Mutating a minibinder against a clostridial YaeF/Yiix amidase

The target is a permuted papain-like amidase of the YaeF/Yiix C92 family, from Clostridia.

Target sequence: MEQENKKVVTVFLTRYHSTFSDFIYYATGRGYTHASIAIDDENEYYYSFNIKGFRKEYPKRHKRRDKKSIIYRLSVSADSYEKIVKRIQEIDQNKEKFHYSRLGVLLCLLHIPARFKNRYFCSQFVTELLQLTGEIELDKSASLYLPNELPALLERQQCLCGIVWDSV

Starting binder: SKRRRRERLRAILRTLAALIVLFYPGAGAGDDDDDEGEEYAEDERELIAAARRIVAGENEDANKAELLRLIRRMQVN

Backbone model:
């Protein structure tokens, strides 16, 4: 067990304020409105999708925002980690083909599971990446998880190895 | 009954079309939205156009069938 190379993936949840994020915030019972994932040792940048598409985000460079943020750290096998890395690299190398899934958000609010070609909303993206590990137990389609549902999901996972409140 | 089920499906599709229009702010959305109009992919523009025709009452049954066809084409199988 301890001989395996374990790797840490980091999920960052925050409340961003935008017209679309505010709509989601009020429609869904409030909480976090954005989710992103980091795979680097220093967590210098996080990957996600927003209405402009696939994004590499640098939360440490931004001025202090609303205090409502949280980091979850997940210890996964090296093989699981590499699956996440490879998927992120594939999307990053083909960014122009990938778009934000407004329809995905709409169907998620209607409780209709659906996946669309080369389209993600932020928490769907993070949840699908975690699902690649085989170490995250979901109770519904990844397409049905909004950012405010990720705390309960992640806090029940055996691979959880750290929580950092009010980060960045 | 089949008639009642068909009528409910038509109503659901009309509501879905209205929600699609709401979720994709259109070309008349002002100057800072020039990028948004250009950023919608071709399949999204087709989806939005079908949804708008349904909301406007134009050839509703044909455009509802088109809306479903576009959604299925966009899905991962």
């Amino acid at each position: 067990m301890e001989q395996e190379n374990k790797k840490v993936v980091t999920v960052f949840l925050t409340r961003y304020h935008s017209t679309f994020s505010d709509f989601i915030y009020y429609a869904t019972g409030r909480g976090y409105t954005h989710a992103s994932i980091a795979i680097d040792d220093e967590n210098e940048y996080y990957y996600s999708f927003n209405i402009k598409g696939f994004r590499k985000e640098y939360p440490k460079r931004h001025k202090r925002r609303d205090k409502k943020s949280i980091i979850y750290r997940l210890s996964v096998s090296a093989d699981s980690y590499e699956k996440i890395v490879k998927r992120i690299q594939e999307i990053d190398q083909n960014k122009e083909k990938f778009h934000y899934s407004r329809l995905g958000v709409l169907l998620c609010l209607l409780h209709i599971p659906a996946r669309f070609k080369n389209r993600y909303f932020c928490s769907q993206f993070v949840t699908e990446l975690l699902q690649l590990t085989g170490e995250i137990e979901l109770d519904k389609s990844a397409s049905l998880y909004l950012p405010n549902e990720l705390p309960a999901l992640l806090e029940r996972q055996q691979c959880l190895c750290g929580i950092v409140w009010d980060s960045v | 009954s089949k008639r009642r089920r068909r009528e409910r499906l038509r109503a659901i599709l009309r509501t879905l079309a209205a929600l699609i229009v709401l979720f994709y702010p259109g070309a008349g959305a002002g100057d800072d939205d020039d990028d948004e109009g250009e950023e919608y992919a071709e399949d999204e523009r087709e989806l939005i156009a079908a949804a708008r025709r349904i909301v406007a009452g134009e050839n509703e049954d044909a455009n509802k069938a088109e809306l479903l066809r576009l959604i299925r084409r966009m899905q991962v199988n």

All structures and binding effects here are computed predictions, and none has been measured.

1. I20F+A41F+E44D comes out far behind the starting design in the prediction. Originally, binder Ile20 rests against target Leu103, Ala41 grazes target His99 and Arg119, and Glu44 forms a salt bridge with Arg119. The variant cannot be placed reliably on the target. Two bulky rings and a shortened acid arrive together, so no single mutation can be blamed.

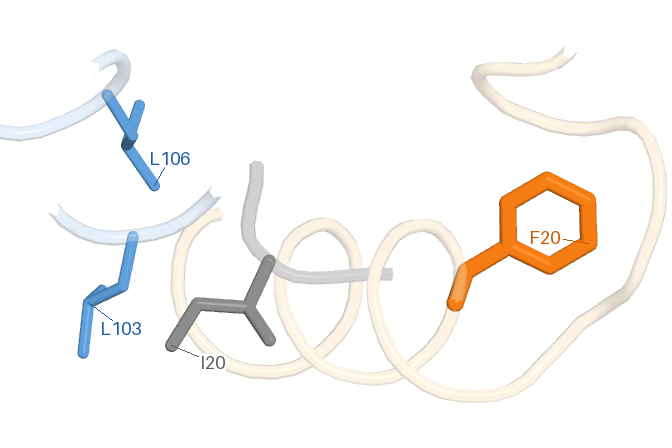
I20F near target Leu103 and Leu106, with the variant laid onto the earlier pose (old side chain gray, new one orange, target residues blue). Here and below, any dashes link polar atoms that lie close in one sampled model; some don't hold up in repeat predictions, and the text doesn't count them.

2. With P25A+A41L+R73I, the prediction again falls far behind. Binder Leu41 leans on target His99, but Ala25 gives up proline's faint touch on target Arg102, and Ile73 lacks the old backbone hydrogen bond to target Lys117. The binder also loses Glu44's salt bridge to Arg119 and Phe23's backbone hydrogen bond to Arg102. These polar losses may outweigh the packing gained, and the starting design stays.

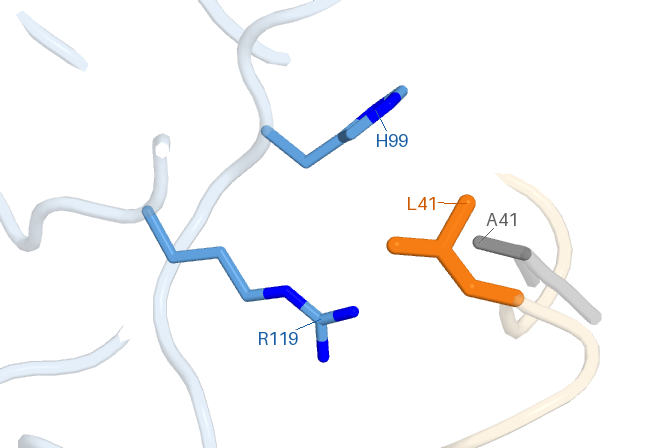
A41L with target His99 and Arg119.

3. Y40F lands behind in the prediction. This removes a hydroxyl from a binder loop residue that only brushes target Arg102 with either ring. Elsewhere, binder Leu16 and Leu47 gain contacts with target leucines, while binder Phe23 leaves target Val105 and binder Arg73 loses its hydrogen bond to Lys117. The local contacts do not explain the setback.

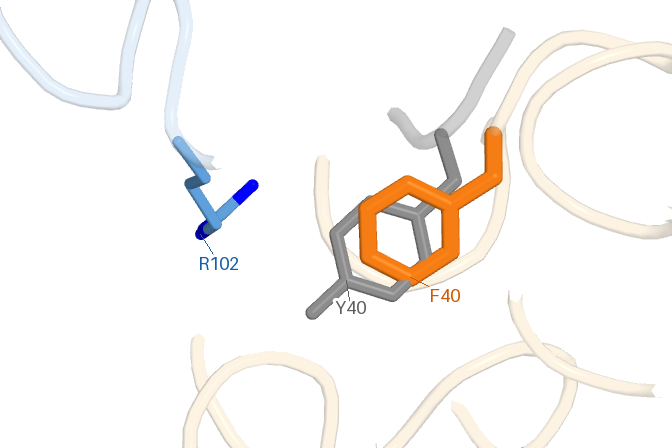
Y40F beside target Arg102.

4. D43E comes out level in the prediction and is not kept. Asp43, on the binder's second helix, forms a salt bridge with target Arg119, whereas the longer glutamate hardly reaches it. The other contacts shift as in round 3. This particular salt bridge seems dispensable, perhaps because binder Glu44 pairs with the same arginine.

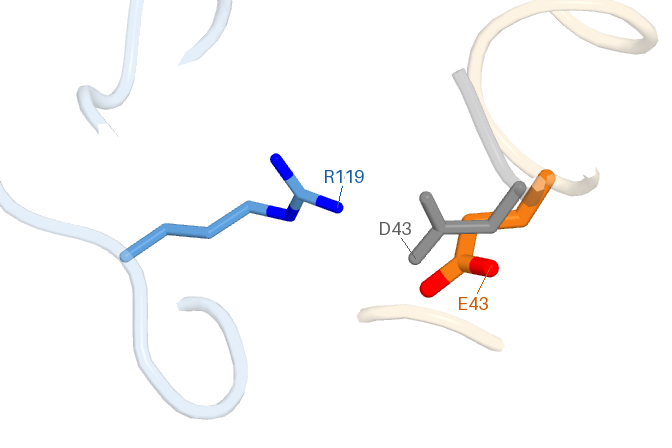
D43E beside target Arg119.

5. Q75M moves ahead in the prediction and becomes the working design. Position 75 lies in the binder's C-terminal tail, and both side chains sit against target Phe116. Methionine offers similar length and flexibility without the polar amide, which plausibly makes it a better neighbour for an aromatic ring.

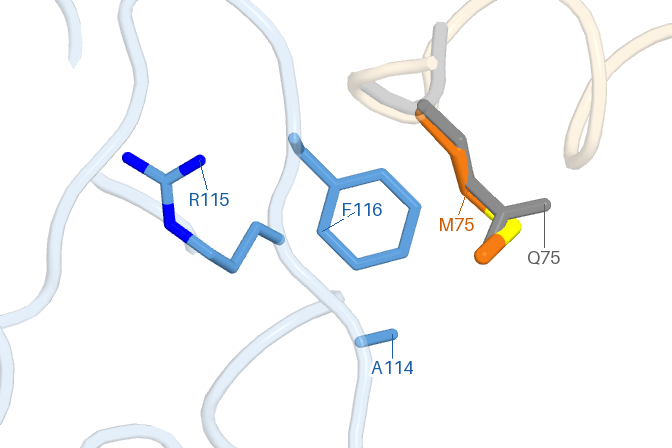
Q75M with target Ala114, Arg115 and Phe116.

6. The prediction puts A41S ahead, so it joins Q75M in the working design. Alanine and serine in this binder loop both just skim target Arg119. Binder Leu16 gains contacts with target Leu106, Leu107 and Leu110, while the Asp43 salt bridge and Arg73 hydrogen bond disappear. A small polar residue may suit the charged surroundings. Leu16 also gains contacts in rounds 3 and 4 without any benefit, so the cause is uncertain.

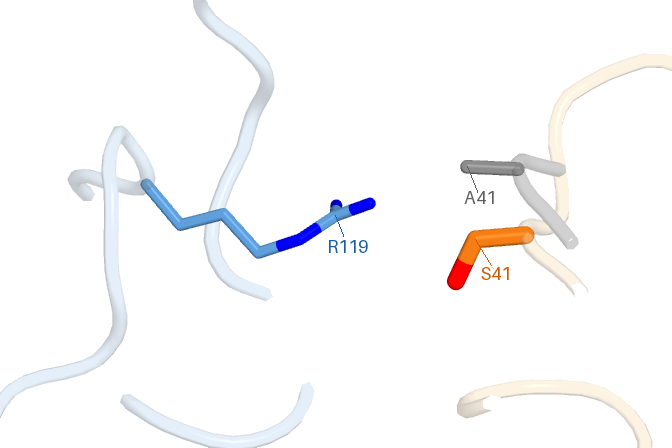
A41S beside target Arg119.

7. Y24F ends up far behind the working design in the prediction. Tyr24, just past the binder's first helix, lies against target Arg102 and hydrogen-bonds to the backbone of target Leu103. Phenylalanine touches both residues but has no hydroxyl to make that bond, and the binder shifts on the target. The hydroxyl probably helps fix its position.

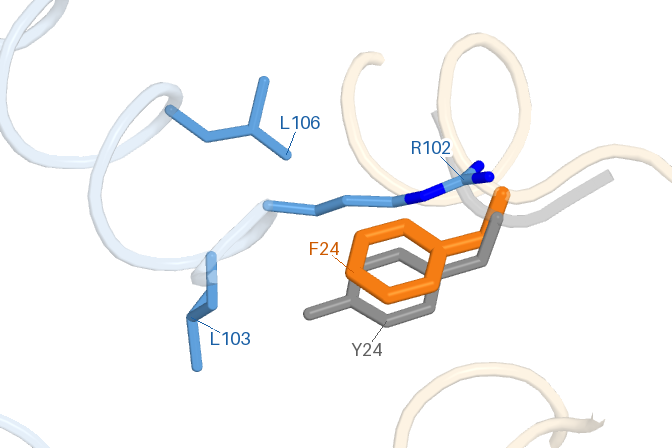
Y24F with target Arg102, Leu103 and Leu106.

8. V76A comes out behind in the prediction. Binder Val76 makes a backbone-to-backbone hydrogen bond with target Arg115 and nestles against Arg115, Phe116 and Lys117. Alanine keeps the bond but no longer reaches Phe116. A regained backbone bond between binder Met74 and target Lys117 does not compensate, suggesting that valine's nonpolar bulk matters here.

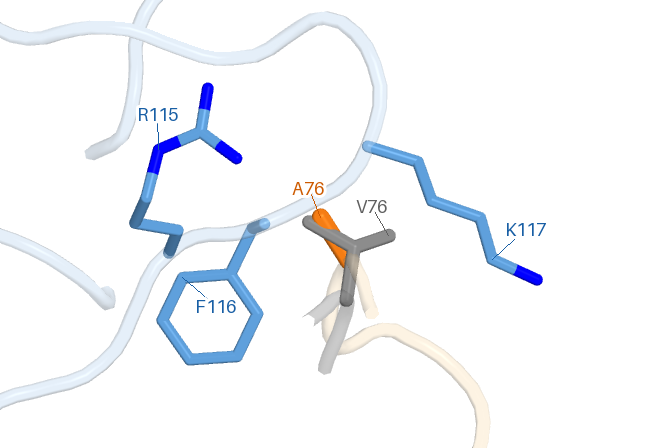
V76A with target Arg115, Phe116 and Lys117.

9. R5P+A18S+F23V pulls ahead in the prediction, and all three mutations enter the working design. All lie in the binder's first helix, where positions 5 and 18 make no lasting target contact before or after. Binder Phe23 touches target Phe20, Ile24, Leu106 and Leu109. Valine keeps Phe20, Leu106 and the backbone hydrogen bond to Arg102, and trades the others for the target's own Phe23. Binder Leu19 now reaches that ring too, and binder Glu38 meets target Lys52. The smaller side chain may let the helix settle better, but no variant separates the three mutations.

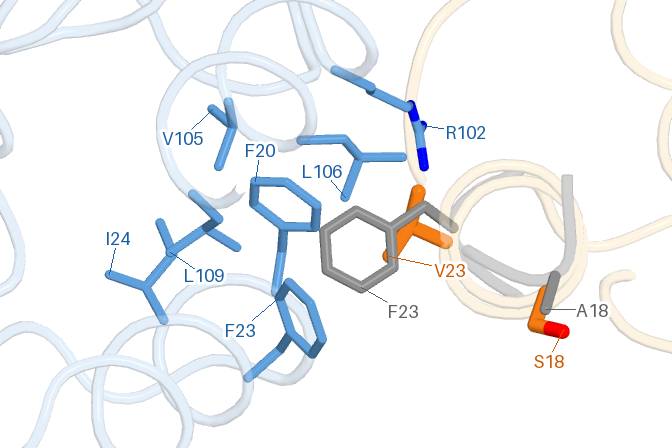
F23V and A18S with target Phe20, Phe23, Ile24, Arg102, Val105, Leu106 and Leu109.

10. Y24F, now on the updated working design, falls behind in the prediction. The ring stays against target Arg102, but the hydrogen bond to the Leu103 backbone is gone, as is binder Asn77's backbone bond to target Arg115. The penalty is smaller than in round 7, yet both backgrounds favor the hydroxyl.

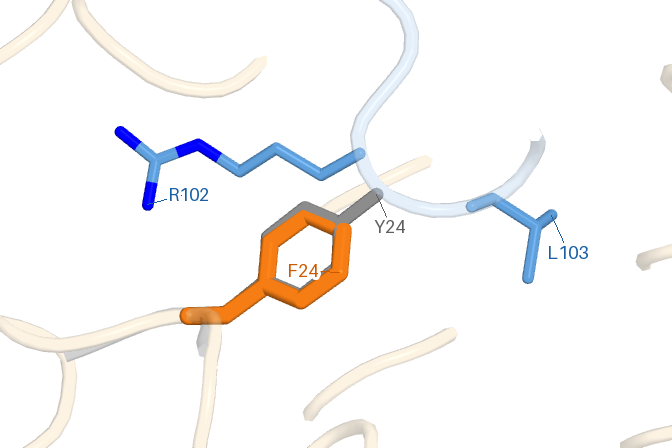
Y24F with target Arg102 and Leu103.

11. L22Q+G37K+E38M finishes about even in the prediction and is set aside. Binder Gln22 lies against target Phe23, as the leucine does. In the binder's long loop, Lys37 loses glycine's glancing contacts, and Met38 gives up glutamate's contact with target Lys52 and its hydrogen bond to target His99. Those loop contacts may contribute little, although opposing effects could be cancelling.

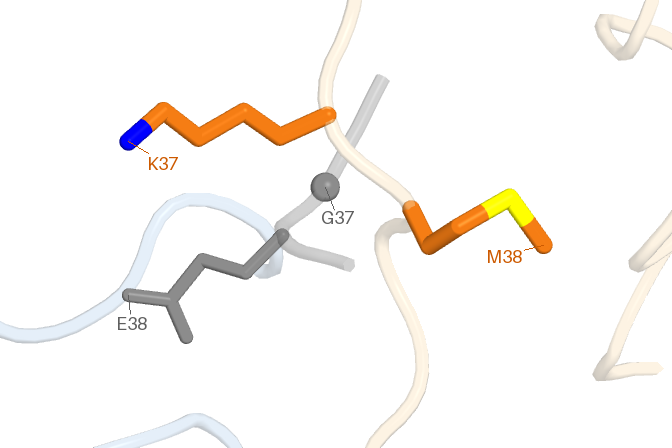
E38M and G37K, with the old binder laid onto the new pose and no target residue close enough to draw.

12. For E44D, the prediction comes out behind. Both acids form a salt bridge from the binder's second helix to target Arg119, but aspartate is one carbon shorter. Binder Ser41 and Met74 gain hydrogen bonds, while those from binder Tyr24, Glu38 and Asn77 to target Leu103, His99 and Arg115 are lost. Keeping the bridge with less reach may pull the rest of the interface out of line.

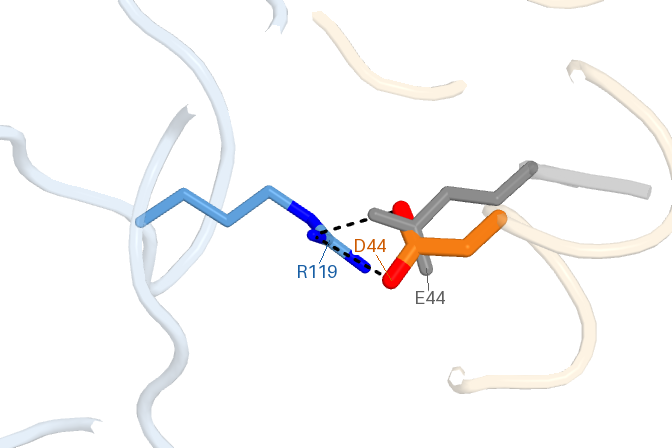
E44D with target Arg119.

13. Y24E drops far behind in the prediction. The variant has no dependable placement on the target. Glutamate might seem a natural partner for target Arg102, but it lacks tyrosine's ring, and its carboxylate cannot normally donate a hydrogen bond as the hydroxyl can. Together with the Y24F rounds, this suggests the site wants the whole tyrosine.

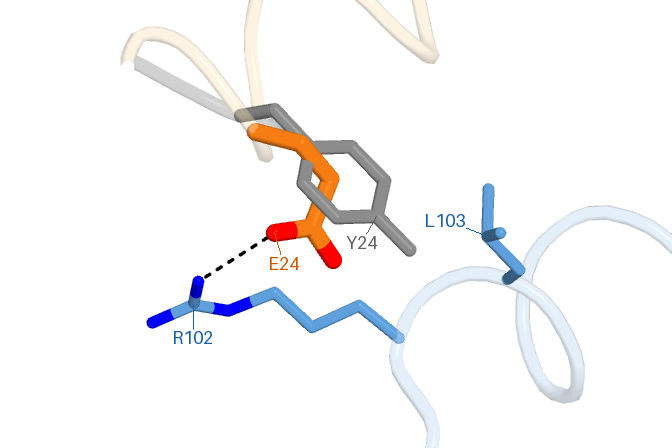
Y24E with target Arg102 and Leu103.

14. E36Q is neither ahead nor behind in the prediction, so Glu36 stays. In the binder's long loop, glutamate grazes target Ile51, and glutamine grazes both Ile51 and Lys52. Binder Asp35 also gains a hydrogen bond to target Thr19, to no evident advantage. The charge at position 36 appears unnecessary.

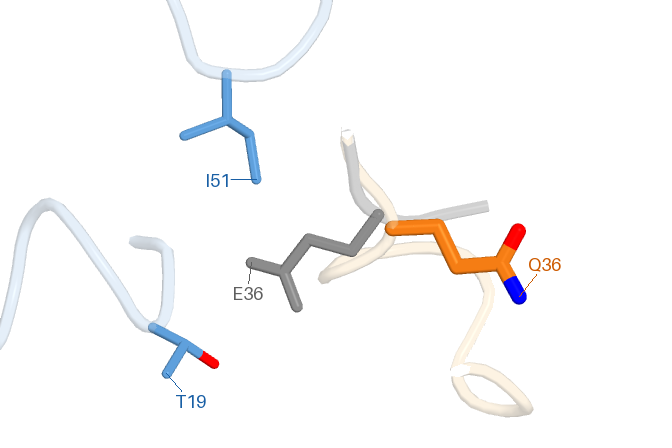
E36Q with target Thr19 and Ile51.

15. E36L trails the working design in the prediction. Leucine loses even the light touch on target Ile51, and binder Asn77's backbone bond to target Arg115 disappears. Since glutamine is tolerated, this probably exposed position seems to prefer a polar side chain.

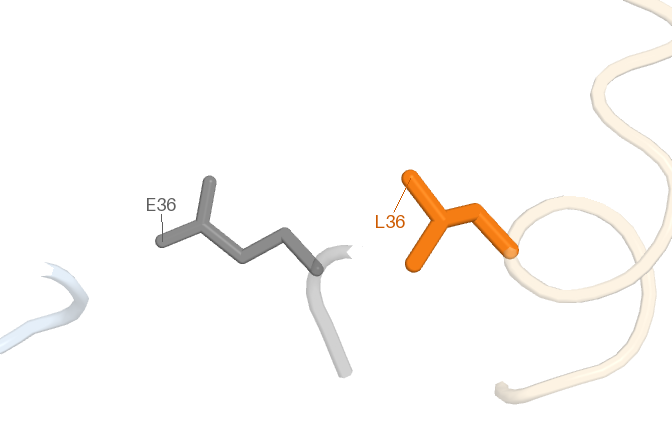
E36L, with the old binder laid onto the new pose and no target residue close enough to draw.

The best design overall is the one from round 9, carrying R5P+A18S+F23V+A41S+Q75M. It comes out far ahead of the start in the prediction, with a confidently modelled interface.

Final binder: SKRRPRERLRAILRTLASLIVLVYPGAGAGDDDDDEGEEYSEDERELIAAARRIVAGENEDANKAELLRLIRRMMVN

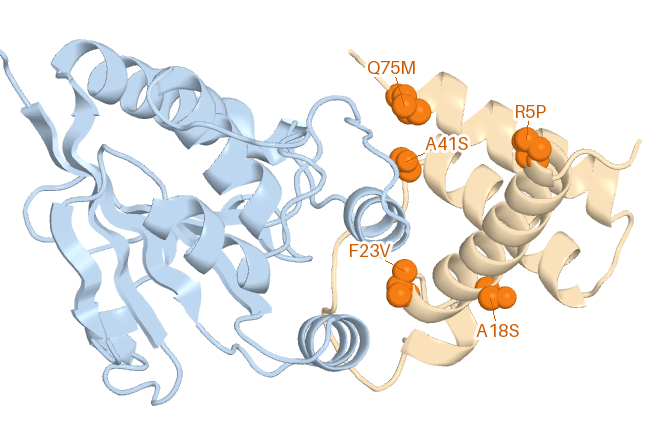
The final complex, with the target pale blue, the binder pale orange and the side chains that differ from the start as orange spheres.

For this target, the predictions favor a largely nonpolar helix face, with binder Leu16, Leu19, Ile20 and Val23 covering target Phe20, Phe23, Leu106, Leu107 and Leu110. Valine's advantage at 23 is only seen alongside two other mutations. Next to that face, the clearest preference is for binder Tyr24, with its ring against target Arg102 and its hydroxyl bonded to the Leu103 backbone.

Target Phe116 favors nonpolar partners, supplied by binder Ile71, Met74, Met75 and Val76, while the tail's backbone bonds to target Arg115. Near target Arg119, the predictions prefer a full-length glutamate at binder position 44 and serine over alanine at 41. They argue against replacing Tyr24 with phenylalanine or glutamate, shortening Glu44 or Val76, removing Tyr40's hydroxyl, or putting leucine at 36. Bulky residues at 41 also look risky, though they appear only in combinations.